How does a small antibody domain hold on to a helix-rich patch of a bacterial regulator? The target is an IclR family transcriptional regulator from Streptosporangiales, and the binder is a nanobody of 125 residues. Both are numbered sequentially along the chains shown here, so the nanobody positions follow no antibody numbering scheme.

Target sequence: MEKTLVVLGALAGHDQPRRLADIARRTGINKTTVHRILQIFIAQGYAVSHGDGTYASGPAILALAGAALTDRDMTTLVRPILENLQRNTTHTVHFAIRSGSSAVYLAKVESQQPYRMASRVGTQIALHCTAIGKAILAHLPEEEVRAVLAATAPLISNTPATIVDPALLMAELESVRQRGYAVDDEENEPNVRCVAAVAHDAAGTVVGAVSVAGLTISLNKDDVPLLGPLVVAAAARVSAALGRNA

Starting nanobody: QVQLVETGGGLVQAGGSLRLSCAASGRILSIRNMAWFRQAPGTEREFVALILDDGGTIYADSVKGRFVISRDNDKNMAYLQMNSLKSEDTAIYYCGALALIRLPDTGLPVWKNYWGQGTQVTVSS

Modelled complex:
């Protein structure tokens, strides 16, 4: 059972289609066992064989993802709020949910600016160096923040601006709590600036965050104080929509 | 050229009221939002209130229930009614706007943020 889940995870990754040998190497499971697992997946629609020795995820993975995303309703509920935020800020808008020690983009509204951000729905993002991540961390209990930082140590430096010292990060999170929103000023990517605010469910548990992102040439530092309140208001509307319908 | 001009500042006793006005002028296609910020000496600029073109409003906690923002879309005006003023409200008040303009050299419509020069509000105890 554990091996089956490991193979499923390896198959559903971005670098598809994959050779049997590559799946075996990635998972540490022998080729014979991987092949038997893939035949079960093919029979159930979770994998397809291309006939050249490569395998890709099958349509049953999409159906399972759709069913597991009961927040297909969640995305539907929040999308009008994200579109309104995008209209009012003109930059790229994201909604991401917390997933353990990371977050995952669930929705994206493209910018009205003459460029497109590289972010994709379904991509995992780090918590320590993204506006979304810092917004989430700032609203978790301190013990939980410390556990997340320990689990992801050492914190990866993506740019010269990335905060990798846990003590400095904790101070930054306090500033986020006081301000009500998080700012990622080129900490995750050069030339990218983001503003984010946390969203909660009805129980008051952090579910994720809403963000506005843009290139620093278009999203200036002086614009951040205008964007912050809009992102906070949108995140509050997301929280209301999720709590009221739950 | 877009210009924002604030008026209505001045000296007022604690507990009193003032009404600030902000006029946006120039070649403006549309204004998405208008906002008020304030800055006391030795502090960073602080958000006060924002109003969207559909009438939606956002207030800082420190002014909620005391200040009311409004706008006149036809005149490209925003107003800040400030009631129950406190000495802590003493600051220079700045108007900001997110406006759609056409670039003069390309004709492309672009959204830009604009700021006014500010108007002083002083609340005496």
């Amino acid at each position: 059972m554990e091996k089956t889940l490991v193979v499923l995870g390896a198959l559903a990754g971005h670098d598809q289609p994959r050779r049997l040998a590559d799946i075996a190497r990635r998972t540490g499971i022998n080729k014979t066992t991987v092949h038997r697992i893939l035949q079960i997946f093919i029979a159930q629609g979770y994998a397809v064989s291309h006939g050249d020795g490569t395998y890709a995820s099958g349509p049953a993975i999409l159906a399972l993802a759709g069913a597991a995303l009961t927040d297909r309703d969640m995305t539907t509920l929040v999308r009008p709020i994200l579109e309104n935020l995008q209209r009012n800020t003109t930059h790229t808008v994201h909604f991401a949910i917390r997933s353990g020690s990371s977050a995952v983009y669930l929705a994206k509204v493209e910018s009205q600016q003459p460029y497109r951000m590289a972010s994709r729905v379904g991509t995992q993002i780090a918590l320590h160096c993204t506006a979304i991540g810092k917004a989430i961390l700032a609203h978790l209990p301190e013990e939980e923040v410390r556990a997340v930082l320990a689990a992801t140590a050492p914190l990866i430096s993506n740019t010269p601006a990335t905060i990798v010292d846990p003590a400095l990060l904790m101070a930054e999170l306090e500033s986020v709590r006081q301000r009500g929103y998080a700012v990622d000023d080129e900490e995750n990517e050069p030339n990218v600036r983001c503003v984010a605010a946390v969203a909660h469910d009805a129980a008051g548990t952090v579910v994720g965050a809403v963000s506005v992102a843009g290139l620093t040439i278009s999203l200036n530092k002086d614009d951040v104080p205008l964007l912050g309140p809009l992102v906070v208001a949108a995140a509050a509307r997301v929280s209301a929509a999720l709590g009221r319908n739950a | 050229q877009v210009q924002l001009v604030e008026t209505g500042g001045g000296l007022v006793q604690a507990g009193g009221s003032l009404r600030l006005s902000c006029a946006a002028s120039g070649r403006i296609l549309s204004i998405r939002n208008m906002a008020w910020f304030r800055q006391a000496p030795g502090t960073e600029r602080e958000f006060v209130a924002l109003i969207l073109d559909d009438g939606g409003t956002i207030y800082a906690d420190s002014v909620k229930g005391r200040f009311v923002i409004s706008r006149d879309n036809d005149k490209n005006m925003a107003y800040l009614q400030m009631n129950s003023l406190k000495s802590e409200d003493t600051a220079i008040y700045y108007c900001g706007a997110l406006a759609l303009i056409r670039l003069p050299d390309t004709g492309l419509p672009v959204w830009k943020n604009y700021w006014g020069q500010g108007t002083q509000v002083t609340v005496s105890s």

Where does the starting design sit? It covers two neighboring stretches of the target: R87, N88 and T90 with nearby Q112, and the helical region from D222 to A233, rich in proline and leucine. The binder's CDR1 places R32 and N33 at the first stretch, where their side chains hydrogen-bond to the backbone of the target's R87 and N88. In CDR2, D53 forms a salt bridge with the target's R87, L52 rests on N88, and L50 and I58 lie against L230. CDR3 adds L98, W111 and N113, while framework residues F37, F47 and W115 cover the target's P225, L226 and P229.

Structures and verdicts alike are computed, not measured, and whether any of these designs really binds is unknown. Each variant is compared with the parent, the best design so far. Replacements join the parent only when the variant is predicted to be better; otherwise the parent stays as it is.

## R to E at position 102

What happens when a positive charge in CDR3 becomes a negative one? The replacement is predicted to be tolerated, with binding about level with the parent. R102 has no steady contact with the target, and neither does E102. The binder's I58 loses its touch on the target's A233, apparently at little cost. The likely reason for the neutral result is that this side chain lies away from the interface.

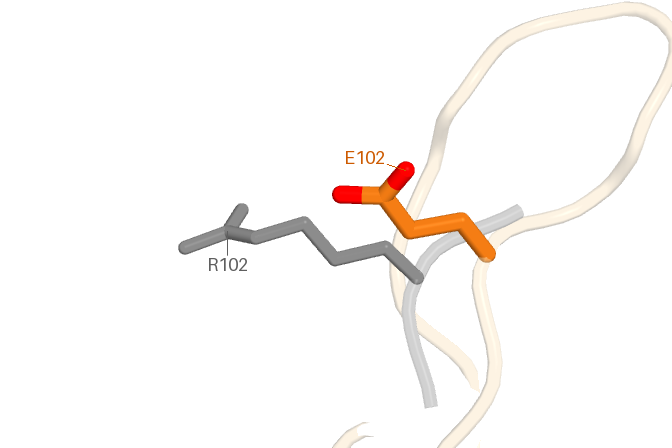
R to E at position 102, with no target residue close enough to be drawn; here and in later close-ups the old side chain is gray, the new one orange and the target's residues blue. The close-ups each come from a single predicted structure, whose polar contacts are dashed; the description keeps to bonds found in a majority of the models.

## D to Y at position 53 with L to Y at position 98

Can two tyrosines, one in CDR2 and one in CDR3, replace an acid and a leucine? The pair is predicted to be damaging, and the loss is large. In the parent, D53 pairs with the target's R87 and L98 lies against T89. The model gives neither tyrosine a reliable position. Losing the negative charge opposite R87 may contribute, but this variant cannot divide the blame.

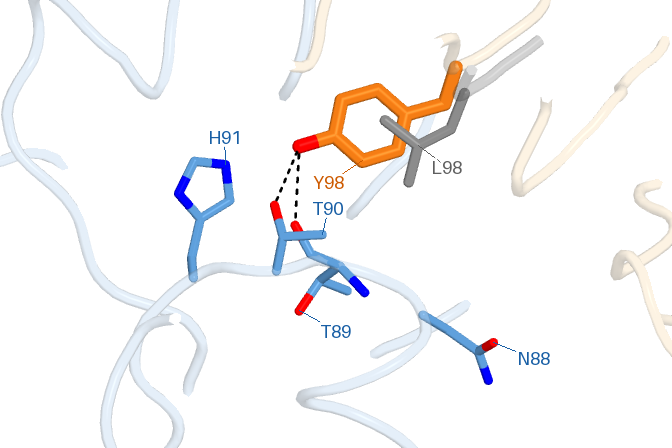
L to Y at position 98, from the paired variant, near the target's N88, T89, T90 and H91.

## D to E at position 54

Does one more carbon matter on an acid in CDR2? By the model it hardly does: the variant is about as likely to bind as the parent. Neither D54 nor E54 holds a steady contact with the target. The replacement also keeps the negative charge, which probably helps explain why so little changes.

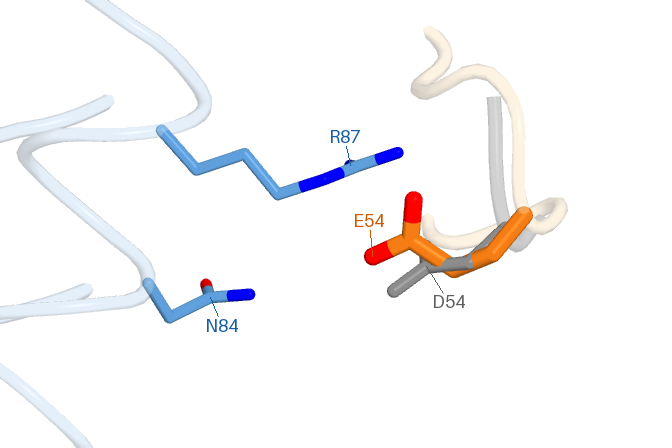
D to E at position 54, near the target's N84 and R87.

## L to E at position 50

What if the leucine facing the target's L230 becomes a glutamate? The replacement is computed to be strongly unfavorable. L50, in CDR2, rests on L230 in the parent, whereas E50 has no dependable placement. A plausible reason is that a charged side chain is poorly suited to a greasy surface of leucine and proline.

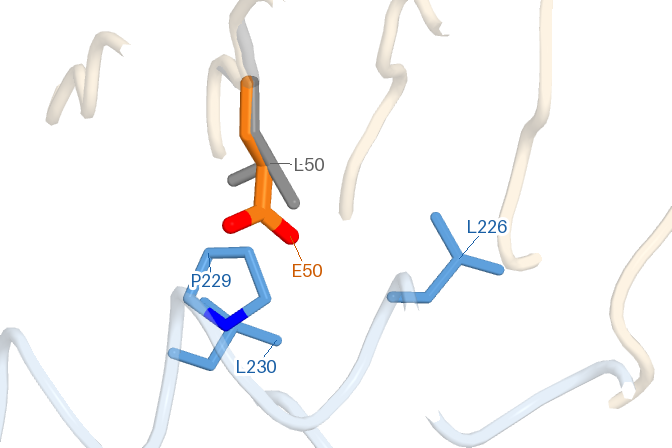
L to E at position 50, laid onto the earlier design's pose, near the target's L226, P229 and L230.

## R to P at position 32 with L to S at position 52

Can CDR1 give up its arginine while CDR2 trades a leucine for a serine? A large predicted loss follows. R32 hydrogen-bonds to the backbone of the target's R87 and lies over R87 and N88; L52 also covers N88. Proline cannot offer arginine's side-chain hydrogen bond, and serine is smaller and more polar than leucine. Either change could hurt, and the pair leaves their shares unknown.

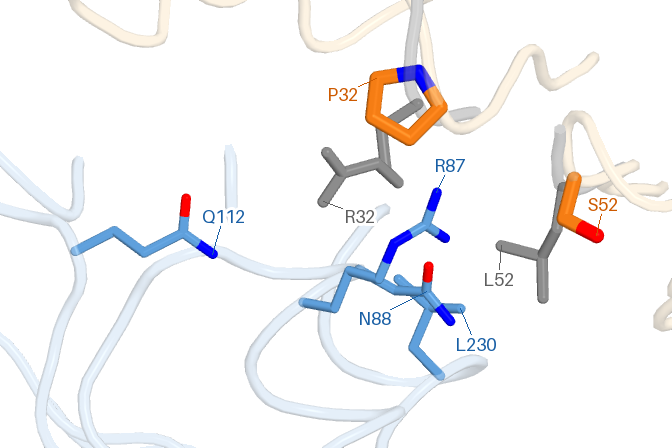
R to P at position 32 and L to S at position 52, laid onto the earlier design's pose, near the target's R87, N88, Q112 and L230.

## A to L at position 99

What does a larger greasy side chain do in CDR3, next to L98? It is predicted to be advantageous, a plain gain, and L99 joins the parent. Yet neither A99 nor L99 has a steady contact with the target. The contacts therefore don't explain the gain; an effect within the loop itself is possible but not shown.

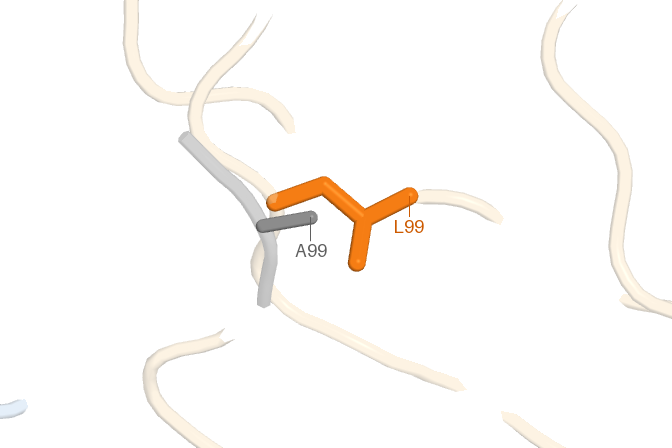
A to L at position 99, with no target residue close enough to be drawn.

## R to I at position 32

Is arginine needed in CDR1, given that it sits close to the target's own positive R87? With isoleucine there, the variant is much less likely to bind, by the model. I32 keeps its contact with N88 but loses the hydrogen bond to the backbone of R87. Elsewhere the binder's D53 gains a hydrogen bond to N88, and W111 now touches Q112. These gains don't appear to compensate, perhaps because isoleucine has no polar group to replace arginine's.

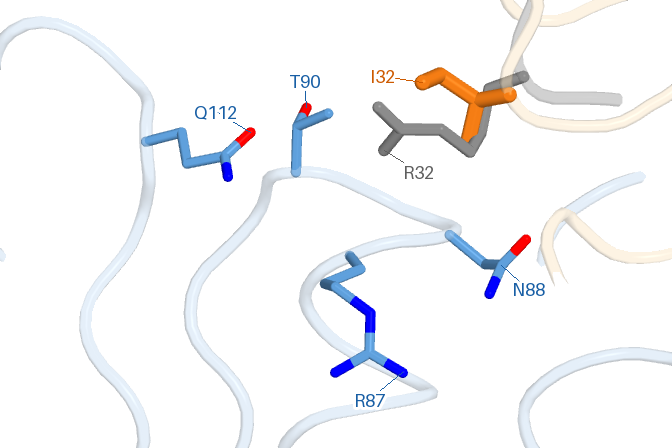
R to I at position 32, near the target's R87, N88, T90 and Q112.

## R to S at position 32 with W to G at position 111

What if CDR1 and CDR3 both receive much smaller residues? The pair is predicted to weaken binding severely. The parent's W111 lies on the target's T90 and hydrogen-bonds to Q112, while R32 serves R87 and N88. Neither replacement is placed with confidence. Glycine has no side chain to cover T90 or reach Q112, a likely part of the problem, though the variant doesn't separate the two changes.

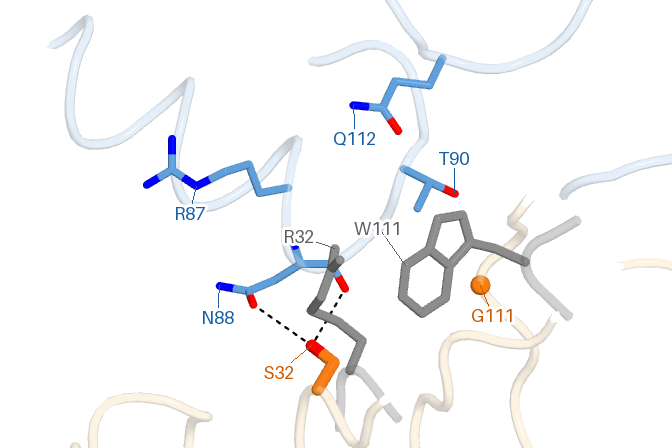
R to S at position 32 and W to G at position 111, near the target's R87, N88, T90 and Q112.

## I to T at position 31

Does a CDR1 residue matter if it has no steady contact with the target? Threonine here brings a predicted loss, plain but short of the largest. Neither I31 nor T31 meets the target steadily, so the contacts give no reason for it.

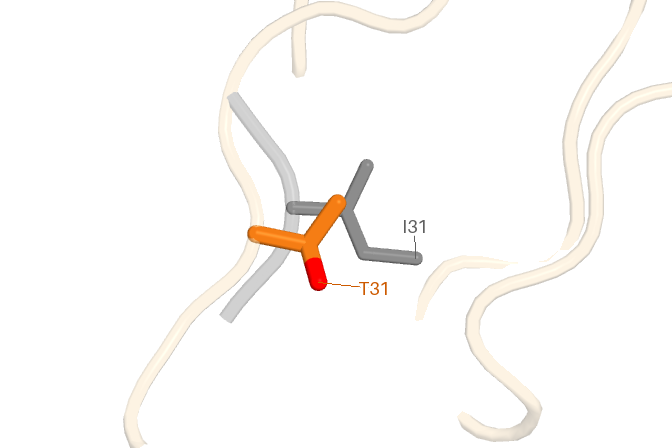
I to T at position 31, with no target residue close enough to be drawn.

## R to V at position 32 with L to Y at position 98

How does the interface take a small greasy residue in CDR1 together with an aromatic one in CDR3? The combination is computed to be highly unfavorable. The parent's R32 contacts around R87 and N88, and L98's contact with T89, have no trustworthy counterpart in the variant. Valine, like isoleucine, lacks a polar group for the backbone of R87, which may be part of the cause; the tyrosine's share is not visible here.

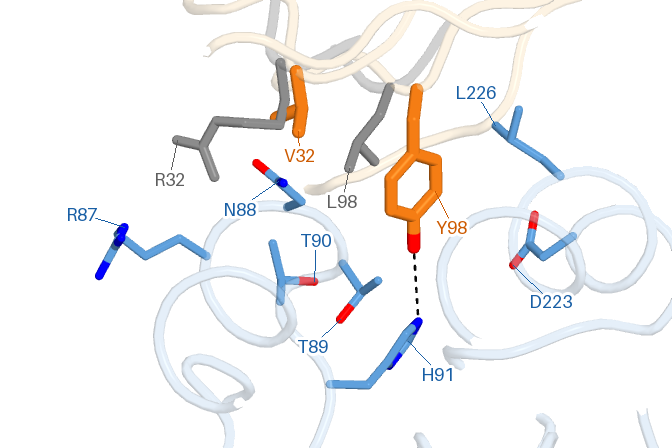
R to V at position 32 and L to Y at position 98, near the target's R87, N88, T89, T90, H91, L226 and D223.

## L to Y at position 98

And tyrosine at 98 by itself? It alone is predicted to be severely damaging. L98 rests on the target's T89, but the model cannot settle Y98 in its place. Tyrosine is bulkier than leucine and carries a hydroxyl, so it probably fits poorly here.

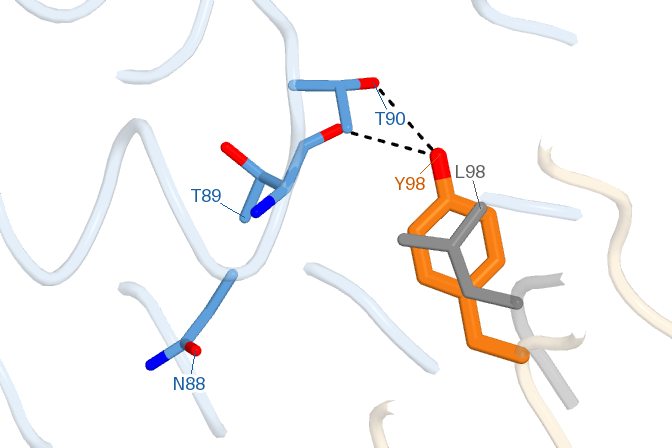
L to Y at position 98, near the target's N88, T89 and T90.

## L to N at position 52

N88 on the target is polar, so would a polar partner in CDR2 suit it better than leucine? The model expects much weaker binding. L52 lies against N88 in the parent, and N52 finds no clear position. Asparagine is close to leucine in size, so the loss of greasy character is the likelier reason.

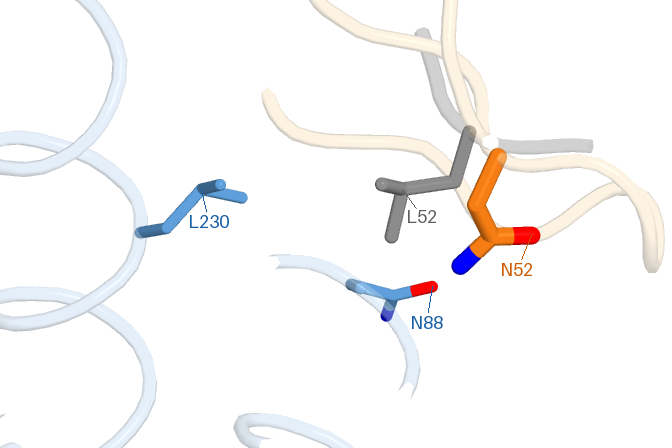
L to N at position 52, near the target's N88 and L230.

## L to S at position 52 with D to Y at position 53

What if two neighbors in CDR2 change together, one losing its greasy bulk and the other its charge? A large loss is predicted. L52's contact with N88 and D53's salt bridge with R87 both lack a reliable replacement. Serine, like asparagine, is a polar stand-in for leucine, which may account for part of the loss; the tyrosine's own effect stays unresolved.

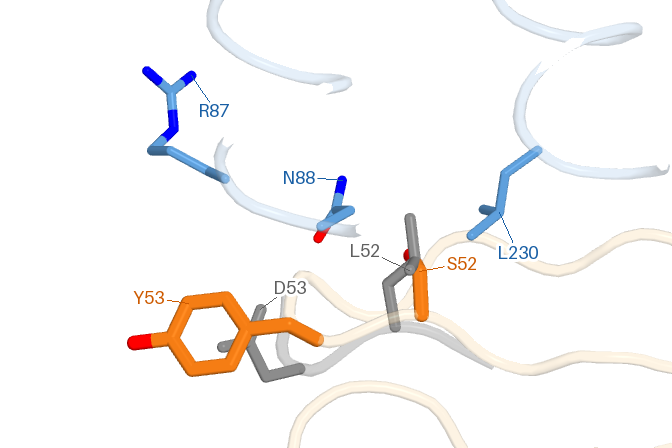
L to S at position 52 and D to Y at position 53, near the target's R87, N88 and L230.

## R to D at position 32

If the target's R87 is positive, shouldn't an acid in CDR1 do better than an arginine? The model says otherwise: aspartate is far less likely to bind. R32 carries a like charge near R87, yet it also hydrogen-bonds to that residue's backbone and covers N88. D32 has no well-defined pose. Aspartate is much shorter, so opposite charge alone probably can't replace arginine's reach.

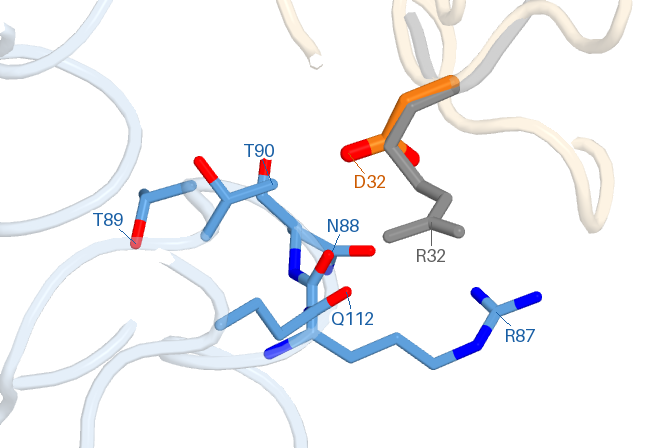
R to D at position 32, laid onto the earlier design's pose, near the target's R87, N88, T89, T90 and Q112.

## L to A at position 98 with W to D at position 111

Can CDR3 manage with less greasy surface at two positions? Together these replacements are predicted to be very damaging. L98 touches T89, and W111 covers T90 while hydrogen-bonding to Q112; neither new residue is modelled confidently. Both replacements remove bulk, a reasonable explanation, but their separate effects are unknown.

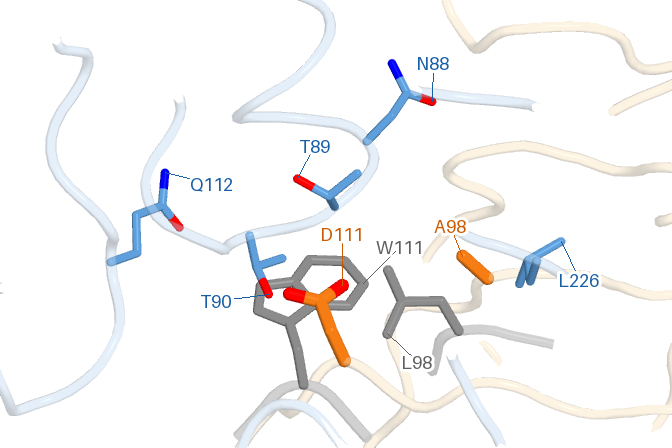
L to A at position 98 and W to D at position 111, near the target's N88, T89, T90, Q112 and L226.

## N to G at position 33 with D to Y at position 53

What if CDR1 loses an amide while CDR2 loses an acid? The model predicts a heavy loss. N33's side chain hydrogen-bonds to the backbone of N88, and D53 pairs with R87. Glycine has no side chain to make that bond, and tyrosine lacks the full negative charge. Both losses are plausible causes, but not separable ones.

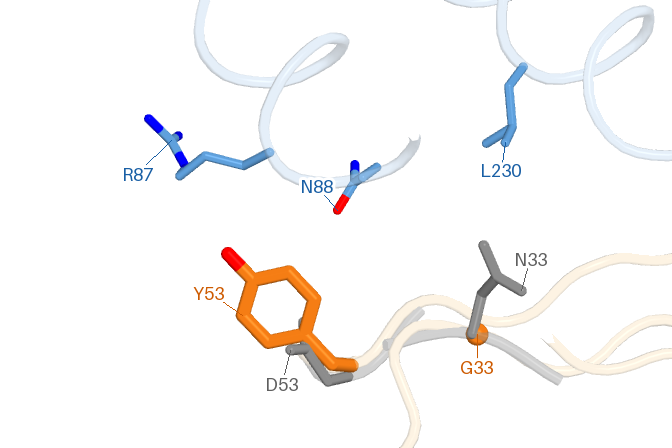
N to G at position 33 and D to Y at position 53, near the target's R87, N88 and L230.

## I to T at position 31 with L to Y at position 50

What does tyrosine do at position 50 when threonine also sits at 31? The pair is predicted to strengthen binding by a large margin, and both replacements join the parent. Y50 reaches L226, P229 and L230, where L50 meets only L230, and its side chain hydrogen-bonds to the backbone of L226. T31 has no steady contact, and alone on this same parent it is unfavorable, so the gain points to Y50. An aromatic ring with a hydroxyl can plausibly serve both the greasy surface and the backbone. There are trades: N33 now also touches N88 and L98 moves from T89 to T90, while R32 leaves N88 and I58 leaves L230.

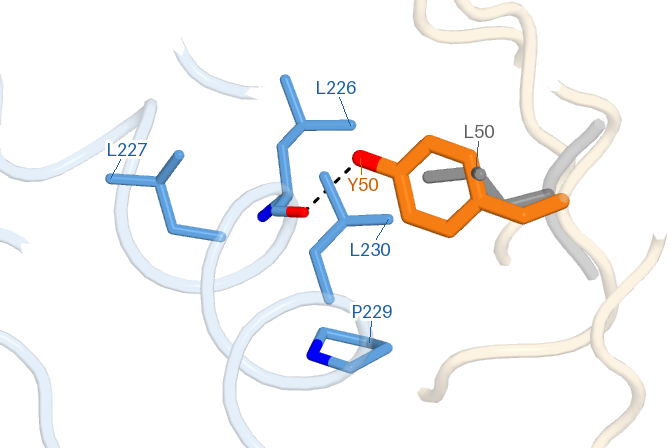
L to Y at position 50, from the paired variant, near the target's L226, L227, P229 and L230.

The last parent is the overall best, carrying A99L, I31T and L50Y, and it is predicted to bind far better than the starting design.

Final nanobody: QVQLVETGGGLVQAGGSLRLSCAASGRILSTRNMAWFRQAPGTEREFVAYILDDGGTIYADSVKGRFVISRDNDKNMAYLQMNSLKSEDTAIYYCGALLLIRLPDTGLPVWKNYWGQGTQVTVSS

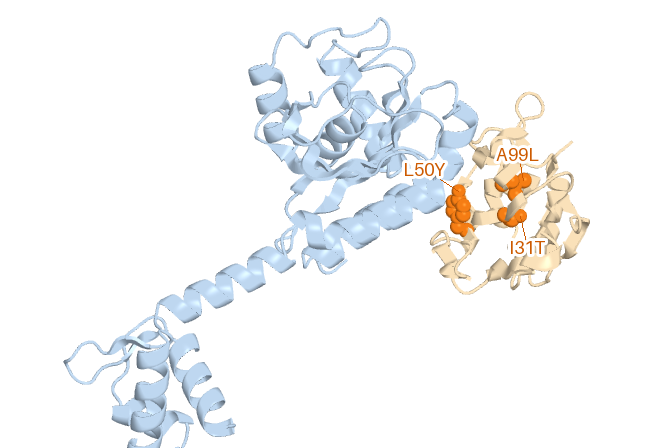
The whole final complex, with the target in pale blue, the binder in pale orange and the side chains that differ from the start as orange spheres.

## What this target wants from a binder

Which positions carry the interface? Around the target's R87 and N88, the predictions favor arginine at 32: isoleucine and aspartate each fail alone, and proline, serine and valine fail in pairs. They also favor a greasy leucine at 52, since asparagine fails alone and serine only in company. Keeping N33 and D53 looks prudent, though neither has been tested by itself.

Against the target's L226, P229 and L230, position 50 is predicted to want tyrosine, a broad ring with a polar tip, and not glutamate. In CDR3, leucine at 98 is favored over tyrosine; alanine there, like glycine or aspartate in place of W111, appears only in losing pairs.

What about positions without steady contact? Acids are tolerated at 102 and 54, and leucine helps at 99 for reasons the contacts don't show. Threonine at 31 is unfavorable alone but present in the best design, so isoleucine at 31 beside Y50 remains an open question. Above all, the predictions favor avoiding a charge on the greasy patch and keeping the side chains that serve R87 and N88.